# An antibody against a plant ubiquitin-like protein

A tryptophan on a surface loop, flanked by a lysine and a tyrosine, is the most distinctive residue of this site. It belongs to a ubiquitin-like domain-containing protein from flowering plants (Mesangiospermae), our target. The binder is an antibody Fv.

Target sequence: MIEVVLNDRLGKKVRVKCNEDDTIGDLKKLVAAQTGTRADKIRIQKWYTIYKDHITLKDYEIHDGMGLELYYN

Starting heavy and light chains: VH: QVQLVQSGAEVKKPGASVKVSCKAFGYTFTKSPIHWVRQAPGQGLEWVGWILTENGKTNYAQKFQGRVTMTRDTSISTAYMELSRLRSDDTAVYYCARHRNLNFRLDIWGQGTMVTVSS VL: DIQMTQSPSSVSASVGDRVTIACRASESVYGDLNWYQQRPGKAPQLLIYAARTLQSGVPSRFSGSGSGTDFTLTINSLQPEDFATYYCQQTDDQSLTFGGGTKLEIK

Predicted complex (target, then binder):
Amino acid sequence: MIEVVLNDRLGKKVRVKCNEDDTIGDLKKLVAAQTGTRADKIRIQKWYTIYKDHITLKDYEIHDGMGLELYYN
Amino acid sequence: QVQLVQSGAEVKKPGASVKVSCKAFGYTFTKSPIHWVRQAPGQGLEWVGWILTENGKTNYAQKFQGRVTMTRDTSISTAYMELSRLRSDDTAVYYCARHRNLNFRLDIWGQGTMVTVSS
Amino acid sequence: DIQMTQSPSSVSASVGDRVTIACRASESVYGDLNWYQQRPGKAPQLLIYAARTLQSGVPSRFSGSGSGTDFTLTINSLQPEDFATYYCQQTDDQSLTFGGGTKLEIK
Repeated sequence: MIEVVLNDRLGKKVRVKCNEDDTIGDLKKLVAAQTGTRADKIRIQKWYTIYKDHITLKDYEIHDGMGLELYYN
Repeated sequence: QVQLVQSGAEVKKPGASVKVSCKAFGYTFTKSPIHWVRQAPGQGLEWVGWILTENGKTNYAQKFQGRVTMTRDTSISTAYMELSRLRSDDTAVYYCARHRNLNFRLDIWGQGTMVTVSS
Repeated sequence: DIQMTQSPSSVSASVGDRVTIACRASESVYGDLNWYQQRPGKAPQLLIYAARTLQSGVPSRFSGSGSGTDFTLTINSLQPEDFATYYCQQTDDQSLTFGGGTKLEIK
């Protein structure tokens, strides 16, 4: 169980508890539930990396407390 | 063995430019961005910028915008940093460092290149 | 830019001592903080990434803690090779910033 912080371009922060074995797609569903948005409208990235839905948080080496960038399509 | 090897020391006059090279060994050059960090004598570390070795995209510290250019030549696994309109306060050791793409750390550093700007 | 403030700027200690070095960010960097060691005349070396994860080959006497704005590097049972300057660095914002450094000197 880790917690990540997703920051949107307006400065709103979404804190999500998740498992390292979750996929990015699973994380988007958790974010969507918390924000009242659709998972398919969400893009998650950090710096120059756009995270792909089918890859796990563990495989991307996303760590506890990591700050991530949240965009809506 | 994974390493970064930098070009030798430079002595420059104010107003000149300097171009420092950083050659990568022992890993796939295009899979890890290169950062440049400088250290003035007796001072701390100062980030200058990074280059994505894959496509050449850059991000520079605001202080260096308009004076720094970072490039790379993937055929010889070499990154470059050019700093123009040099001032005496640009005197520093300039390091290149490898960014581990997945976990955002500078795990391998070059030996440093001393650039002296004498007025 | 996110400003990183280290304290103390220097510390004197003896072999075998426990030393704690602090790093404070001007705004939250969450868990996105690294620590580097720089011995005199040498390039920096990575010690800790993601606030508390030891880089491969780093002795277990080093540990990192903290999140948000306040972070700590602890060295248990100092060894002679640990006398160096230590820098924190945030990786939350891609305009990276380093702390001003903490010089650890032999007493």

All structures and binding effects here are computed, and none has been tested by experiment. Numbering is sequential along each chain and follows no antibody scheme. Binder residues are marked heavy or light; the others belong to the target.

The tryptophan is W47, between K46 and Y48. The site also includes the stretch from D59 to G67 and strand residues such as V5, N7 and K13. Each mutant is made from, and compared with, the best design so far, called the reference.

## F to Y at heavy position 104

Heavy F104, in CDR-H3, rests against target K46, W47 and M66. Following the change to Y, the complex shows impaired predicted binding, and the reference stands. The mutant has no reliable pose, so we can only infer that the added hydroxyl suits this largely nonpolar niche poorly.

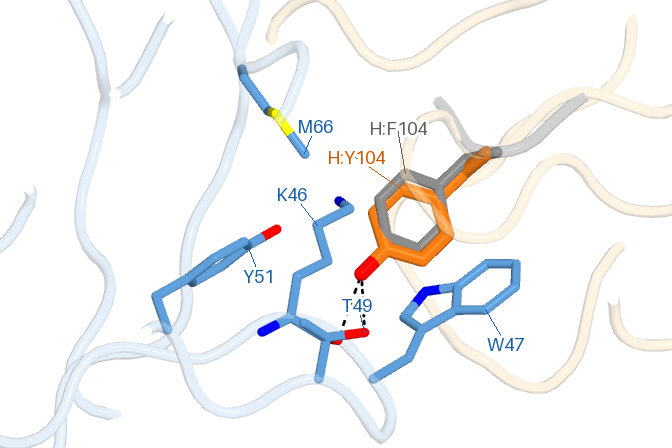
F to Y at heavy position 104, with the old side chain gray, the new one orange, and target K46, W47, T49, Y51 and M66 blue. Here and below, any dashes link polar atoms that lie close in one sampled model; the discussion ignores those that don't recur across predictions.

## N to R at heavy position 101

Heavy N101, also in CDR-H3, lies against target Y48 and hydrogen bonds to it. The R mutant is predicted to keep roughly the affinity of the reference and is not adopted. Arginine only grazes Y48, and backbone hydrogen bonds from light G31 to H63 and light T91 to W47 disappear. These contacts seem to contribute little on balance.

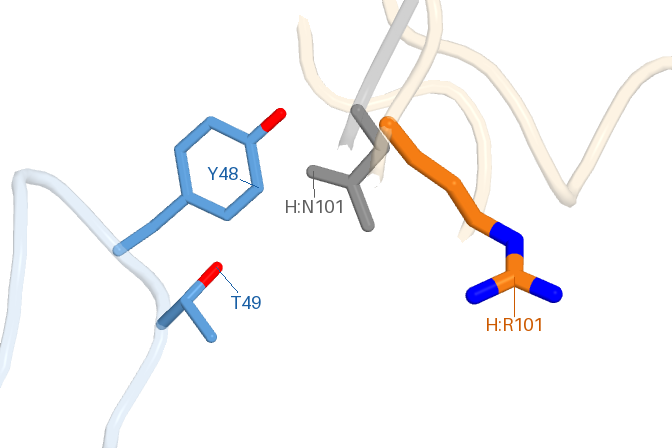
N to R at heavy position 101, with target Y48 and T49.

## G to A at light position 31

Light G31, in CDR-L1, hydrogen bonds through its backbone to target H63 and the backbone of G65. After the change to A, predicted affinity is higher, and this mutant becomes the reference.

Alanine keeps those bonds and adds packing against G65, while heavy R105 gains a salt bridge to E61. The methyl group probably fills a small gap, and it may also steady the loop, since alanine allows fewer backbone conformations than glycine.

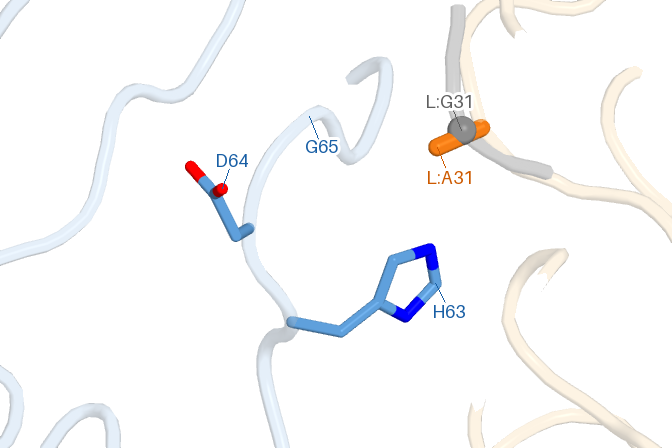
G to A at light position 31, with target H63, D64 and G65.

## D to S at light position 93

Light D93, in CDR-L3, only brushes target W47. For the change to S, the model expects binding to hold, so the reference stays. Serine is equally peripheral, although light R52 gains a hydrogen bond to the backbone of D64. The negative charge here appears dispensable.

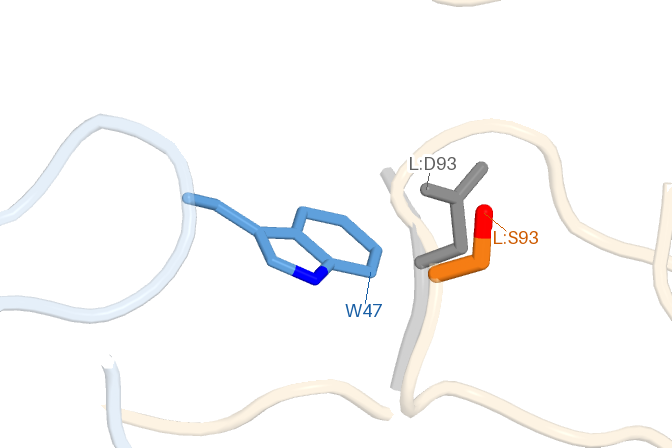
D to S at light position 93, with target W47.

## P to M at heavy position 33 and Q to I at light position 94

Heavy P33, in CDR-H1, contacts target Y48, and light Q94, in CDR-L3, contacts W47. With M and I in their respective places, predicted affinity stays about where it was, and neither change is kept.

Both new side chains lie against W47. Meanwhile, heavy H99 loses its hydrogen bond and packing with Y48, and heavy L102 loses its packing on E61. Gains and losses may cancel, but we cannot separate the changes.

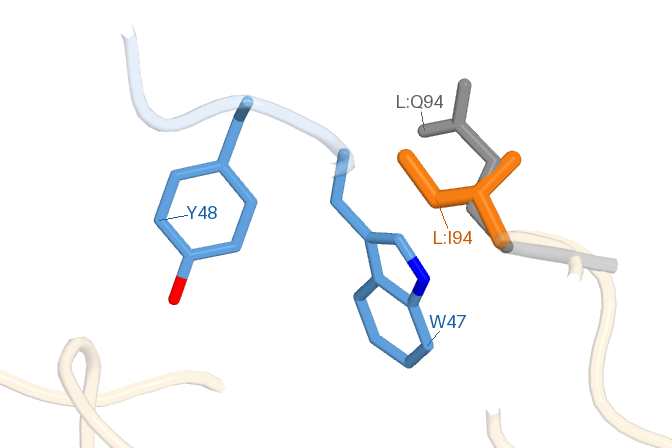
Q to I at light position 94, with target W47 and Y48.

## L to M at heavy position 52 and L to Y at light position 96

Heavy L52, in CDR-H2, touches target Y48, while light L96, in CDR-L3, touches W47. The mutant with heavy M52 and light Y96 shows greatly reduced predicted binding and is set aside. Its placement on the target is uncertain. Tyrosine might crowd W47, but either change could be responsible.

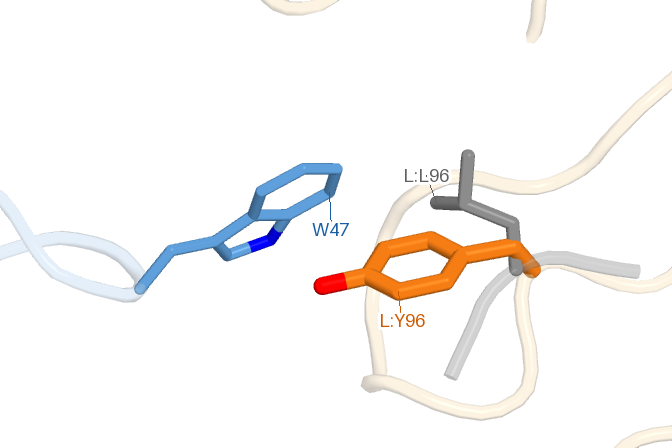
L to Y at light position 96, with target W47 and the mutant superimposed on the reference pose.

## L to F at light position 96

Here light L96, the neighbor of target W47, changes alone. Following its replacement with F, the modeled complex shows severely impaired binding, so leucine stays. No dependable pose emerges. Both mutants with an aromatic ring here fare badly, which suggests that the space beside W47 fits leucine but not a larger, rigid ring.

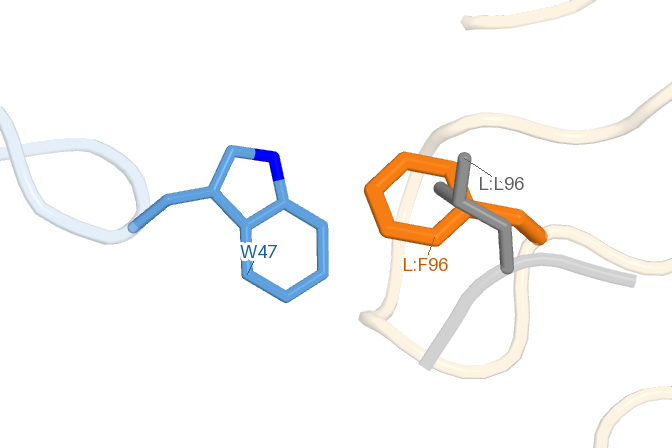
L to F at light position 96, with target W47.

## N to V at heavy position 101

Valine removes the amide of heavy N101, which hydrogen bonds to target Y48 and lies against it. This mutant is expected to keep about the same affinity, leaving the reference in place. Valine skims Y48 and T49, and heavy N103 loses its hydrogen bond to E61. Since residues as different as R and V are tolerated, this position seems undemanding.

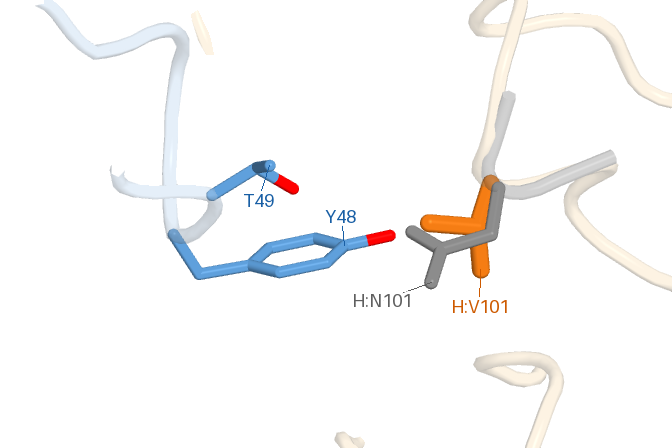
N to V at heavy position 101, with target Y48 and T49.

## F to I at heavy position 104 and D to Q at light position 32

Heavy F104 contacts target K46, W47 and M66. Light D32, in CDR-L1, forms a salt bridge with K46, touches M66, and hydrogen bonds to H63 and the backbone of G67. After the changes to I and Q, predicted affinity is far lower, and the reference is retained.

The model cannot place this mutant reliably. A ring and a negative charge both vanish from around K46, and either loss could explain the result.

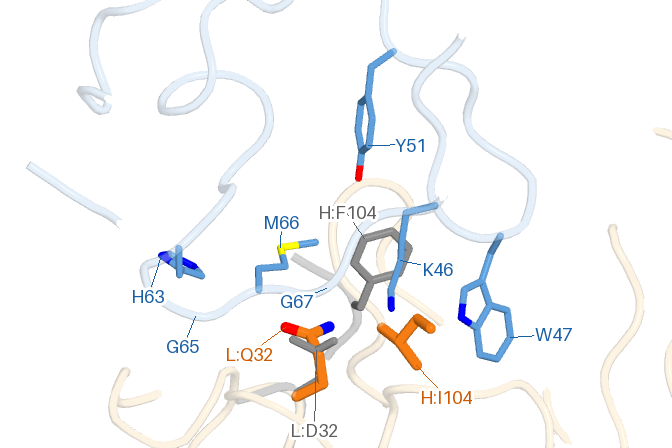
D to Q at light position 32 and F to I at heavy position 104, with target K46, W47, Y51, H63, G65, M66 and G67.

## T to R at light position 91

Light T91, in CDR-L3, hydrogen bonds to target W47 through its backbone. For the change to R, the model expects binding to fall sharply, so threonine remains. There is no trustworthy pose to inspect. A long, positive side chain may crowd the interface or repel K46: a residue that bonds through its backbone still needs a side chain that fits.

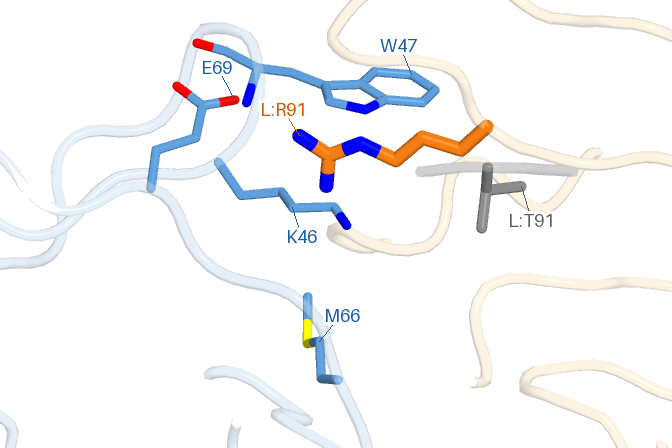
T to R at light position 91, superimposed on the reference pose, with target K46, W47, M66 and E69.

## D to A at light position 32

Alanine removes the carboxylate of light D32, the residue that engages target K46, H63, M66 and G67. With this change alone, predicted affinity falls steeply, and the mutant is dropped. Its pose is unresolved, but a methyl group cannot supply a salt bridge or hydrogen bonds. Loss of that polar network is the likely cause.

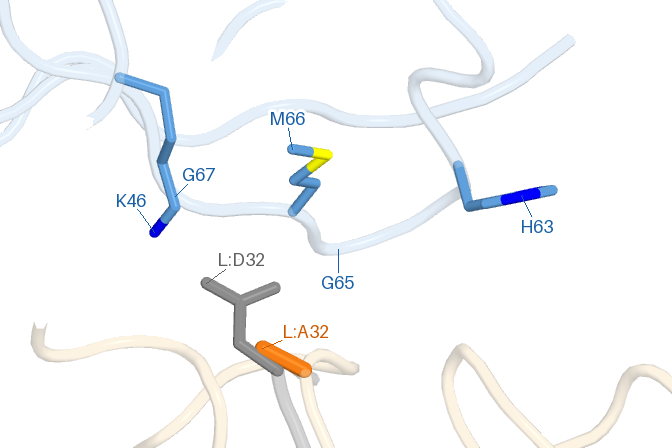
D to A at light position 32, with target K46, H63, G65, M66 and G67.

## A to L at light position 50

Light A50, in CDR-L2, sits against target H63. The L mutant shows reduced predicted binding, and the reference is unchanged. The model settles on no clear arrangement. Alanine may already fill the available room, leaving none for leucine.

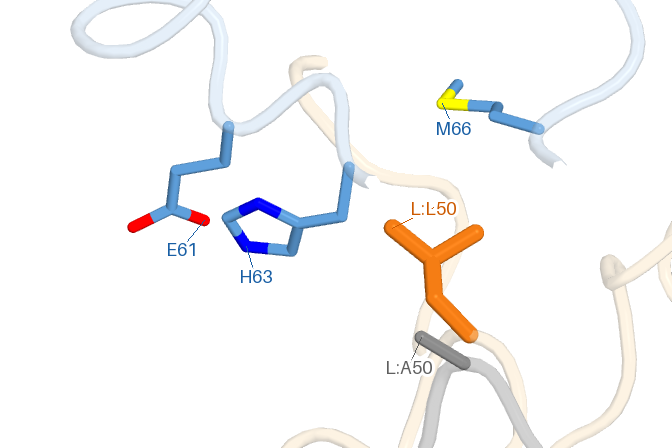
A to L at light position 50, with target E61, H63 and M66.

## F to V at heavy position 104

Valine replaces the ring of heavy F104, which meets target K46, W47 and M66. Following this change, computed binding is greatly impaired, so phenylalanine stays. No reliable pose is available, but valine is probably too short to span these residues. Taken with the Y mutant, this suggests a need for a side chain that is both broad and nonpolar.

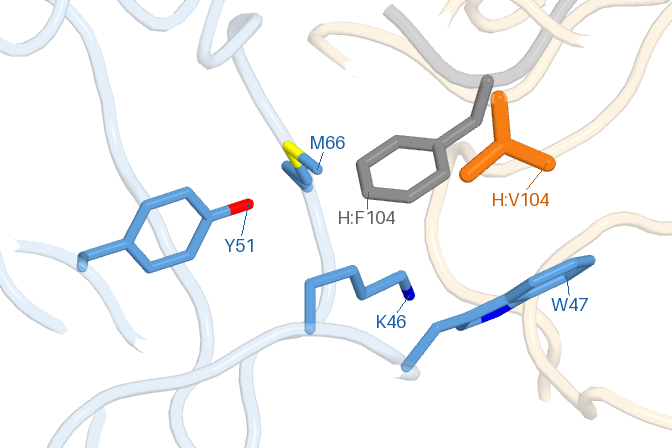
F to V at heavy position 104, with target K46, W47, Y51 and M66.

## R to Y at heavy position 100 and D to L at light position 92

Heavy R100, in CDR-H3, scarcely reaches target E61. Light D92, in CDR-L3, forms a salt bridge with K46 and hydrogen bonds through its backbone to W47. The mutant with heavy Y100 and light L92 is predicted to gain a great deal of affinity and becomes the reference.

Heavy Y100 lies against E61 and hydrogen bonds to it. Light L92 gives up the salt bridge, keeps the backbone bond and packs against G67. The backbone bond of light T91 shifts from W47 to K46, while hydrogen bonds from heavy N101 to Y48 and light A31 to H63 are lost.

The new contacts apparently outweigh these losses, perhaps because light D32 still pairs with K46. Neither change is tested alone, so the credit belongs to the pair.

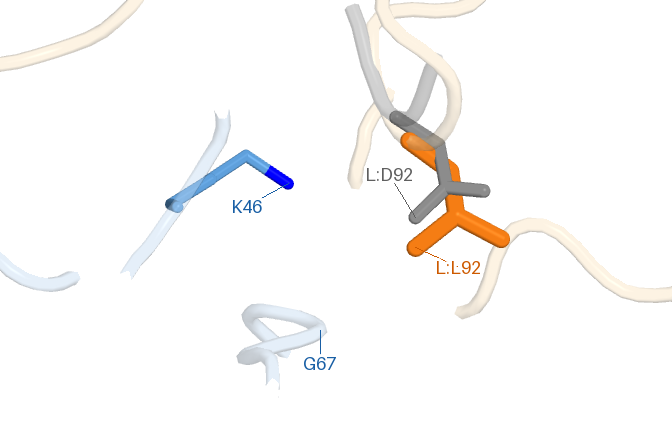
D to L at light position 92, with target K46 and G67.

## H to L at heavy position 99

Heavy H99, in CDR-H3, contacts target W47 and Y48 and hydrogen bonds to the latter. After the change to L, predicted affinity is much higher, making this mutant the reference.

Leucine touches both aromatic residues without the hydrogen bond. Burying a polar histidine carries a cost in lost hydration that its bond may not repay, so a nonpolar side chain plausibly suits these rings better.

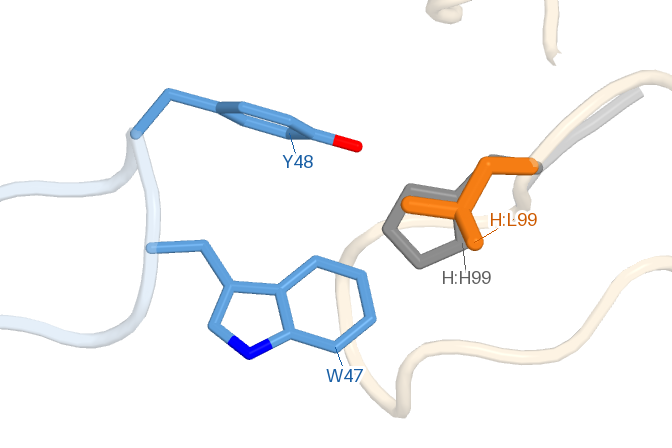
H to L at heavy position 99, with target W47 and Y48.

## L to I at light position 92

Light L92 touches target G67 and bonds through its backbone to W47. For the change to I, the model expects binding to fall, and leucine is kept. Isoleucine still reaches G67, but the bond to W47 disappears, as does the salt bridge between light R52 and D64. Branching closer to the backbone may shift the loop, even though the side chain is the same size.

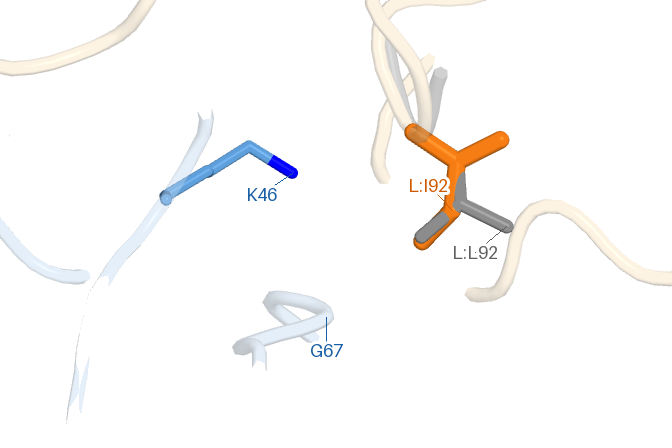
L to I at light position 92, with target K46 and G67.

## A to N at light position 31

Light A31 rests on target G65, and their backbones share a hydrogen bond. With the change to N, predicted affinity stays about level, and the reference keeps alanine. Asparagine preserves these contacts, touches D64 and hydrogen bonds to its backbone. The contacts do not explain why this brings no clear gain.

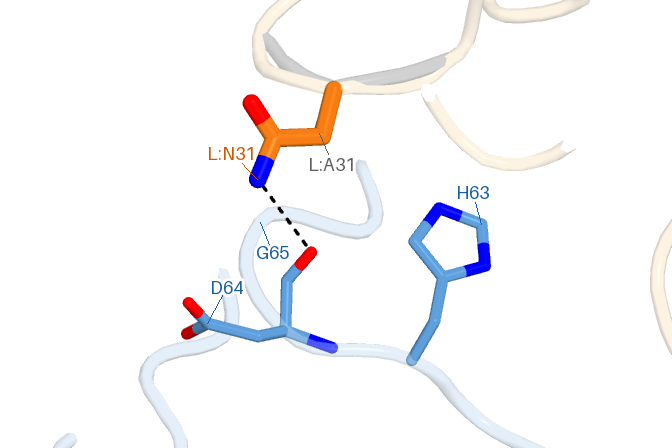
A to N at light position 31, with target H63, D64 and G65.

## R to S at heavy position 105

In the current reference, heavy R105 of CDR-H3 makes only glancing contact with target E61. The S mutant shows essentially unchanged predicted binding and is not carried forward. Serine has no persistent target contact, heavy N103 loses its hydrogen bond to E61, and light Y30 loses its packing on N7. The arginine seems to add little in this background.

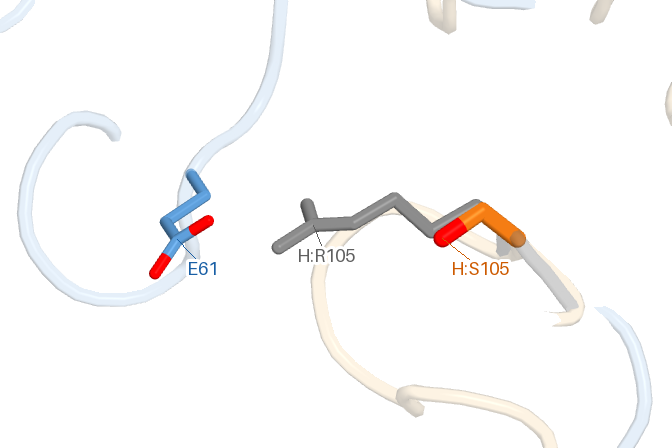
R to S at heavy position 105, with target E61.

## The resulting design

The best design overall carries G to A at light position 31, D to L at light position 92, H to L at heavy position 99 and R to Y at heavy position 100. It is predicted to bind far better than the start, and its interface is modeled with confidence.

Final heavy and light chains: VH: QVQLVQSGAEVKKPGASVKVSCKAFGYTFTKSPIHWVRQAPGQGLEWVGWILTENGKTNYAQKFQGRVTMTRDTSISTAYMELSRLRSDDTAVYYCARLYNLNFRLDIWGQGTMVTVSS VL: DIQMTQSPSSVSASVGDRVTIACRASESVYADLNWYQQRPGKAPQLLIYAARTLQSGVPSRFSGSGSGTDFTLTINSLQPEDFATYYCQQTLDQSLTFGGGTKLEIK

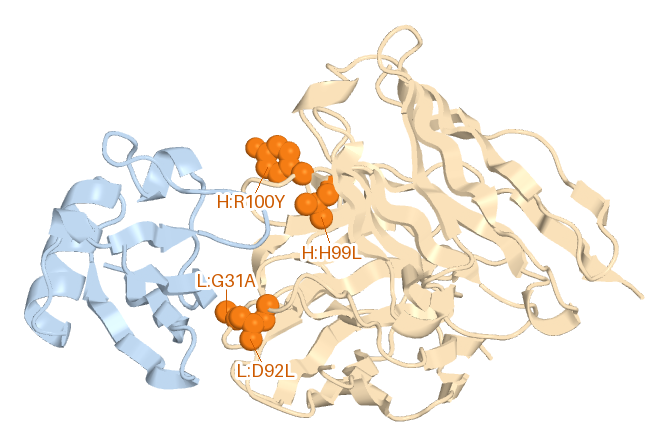
The whole final complex, with the target pale blue, the binder pale orange and the side chains that differ from the start as orange spheres.

## What this target wants from a binder

Around target W47 and Y48, the predictions favor nonpolar side chains of particular shapes: leucine at heavy 99 and light 96, and phenylalanine at heavy 104. Heavy P33, W50 and L52 also surround Y48, and heavy H35 hydrogen bonds to it in the final model.

At target K46 and H63, they favor aspartate at light 32, with a small residue at light 50. Alanine or asparagine at light 31 suits G65. Leucine at light 92 against G67 and tyrosine at heavy 100 against E61 are favored as a pair. Heavy 101, heavy 105 and light 93 tolerate the replacements tried.

The predictions argue against tyrosine or valine at heavy 104, aromatic rings at light 96, arginine at light 91, leucine at light 50, isoleucine at light 92 and loss of the carboxylate at light 32. Overall, they favor preserving the polar network of light D32 and surrounding it with closely fitting, mostly nonpolar side chains.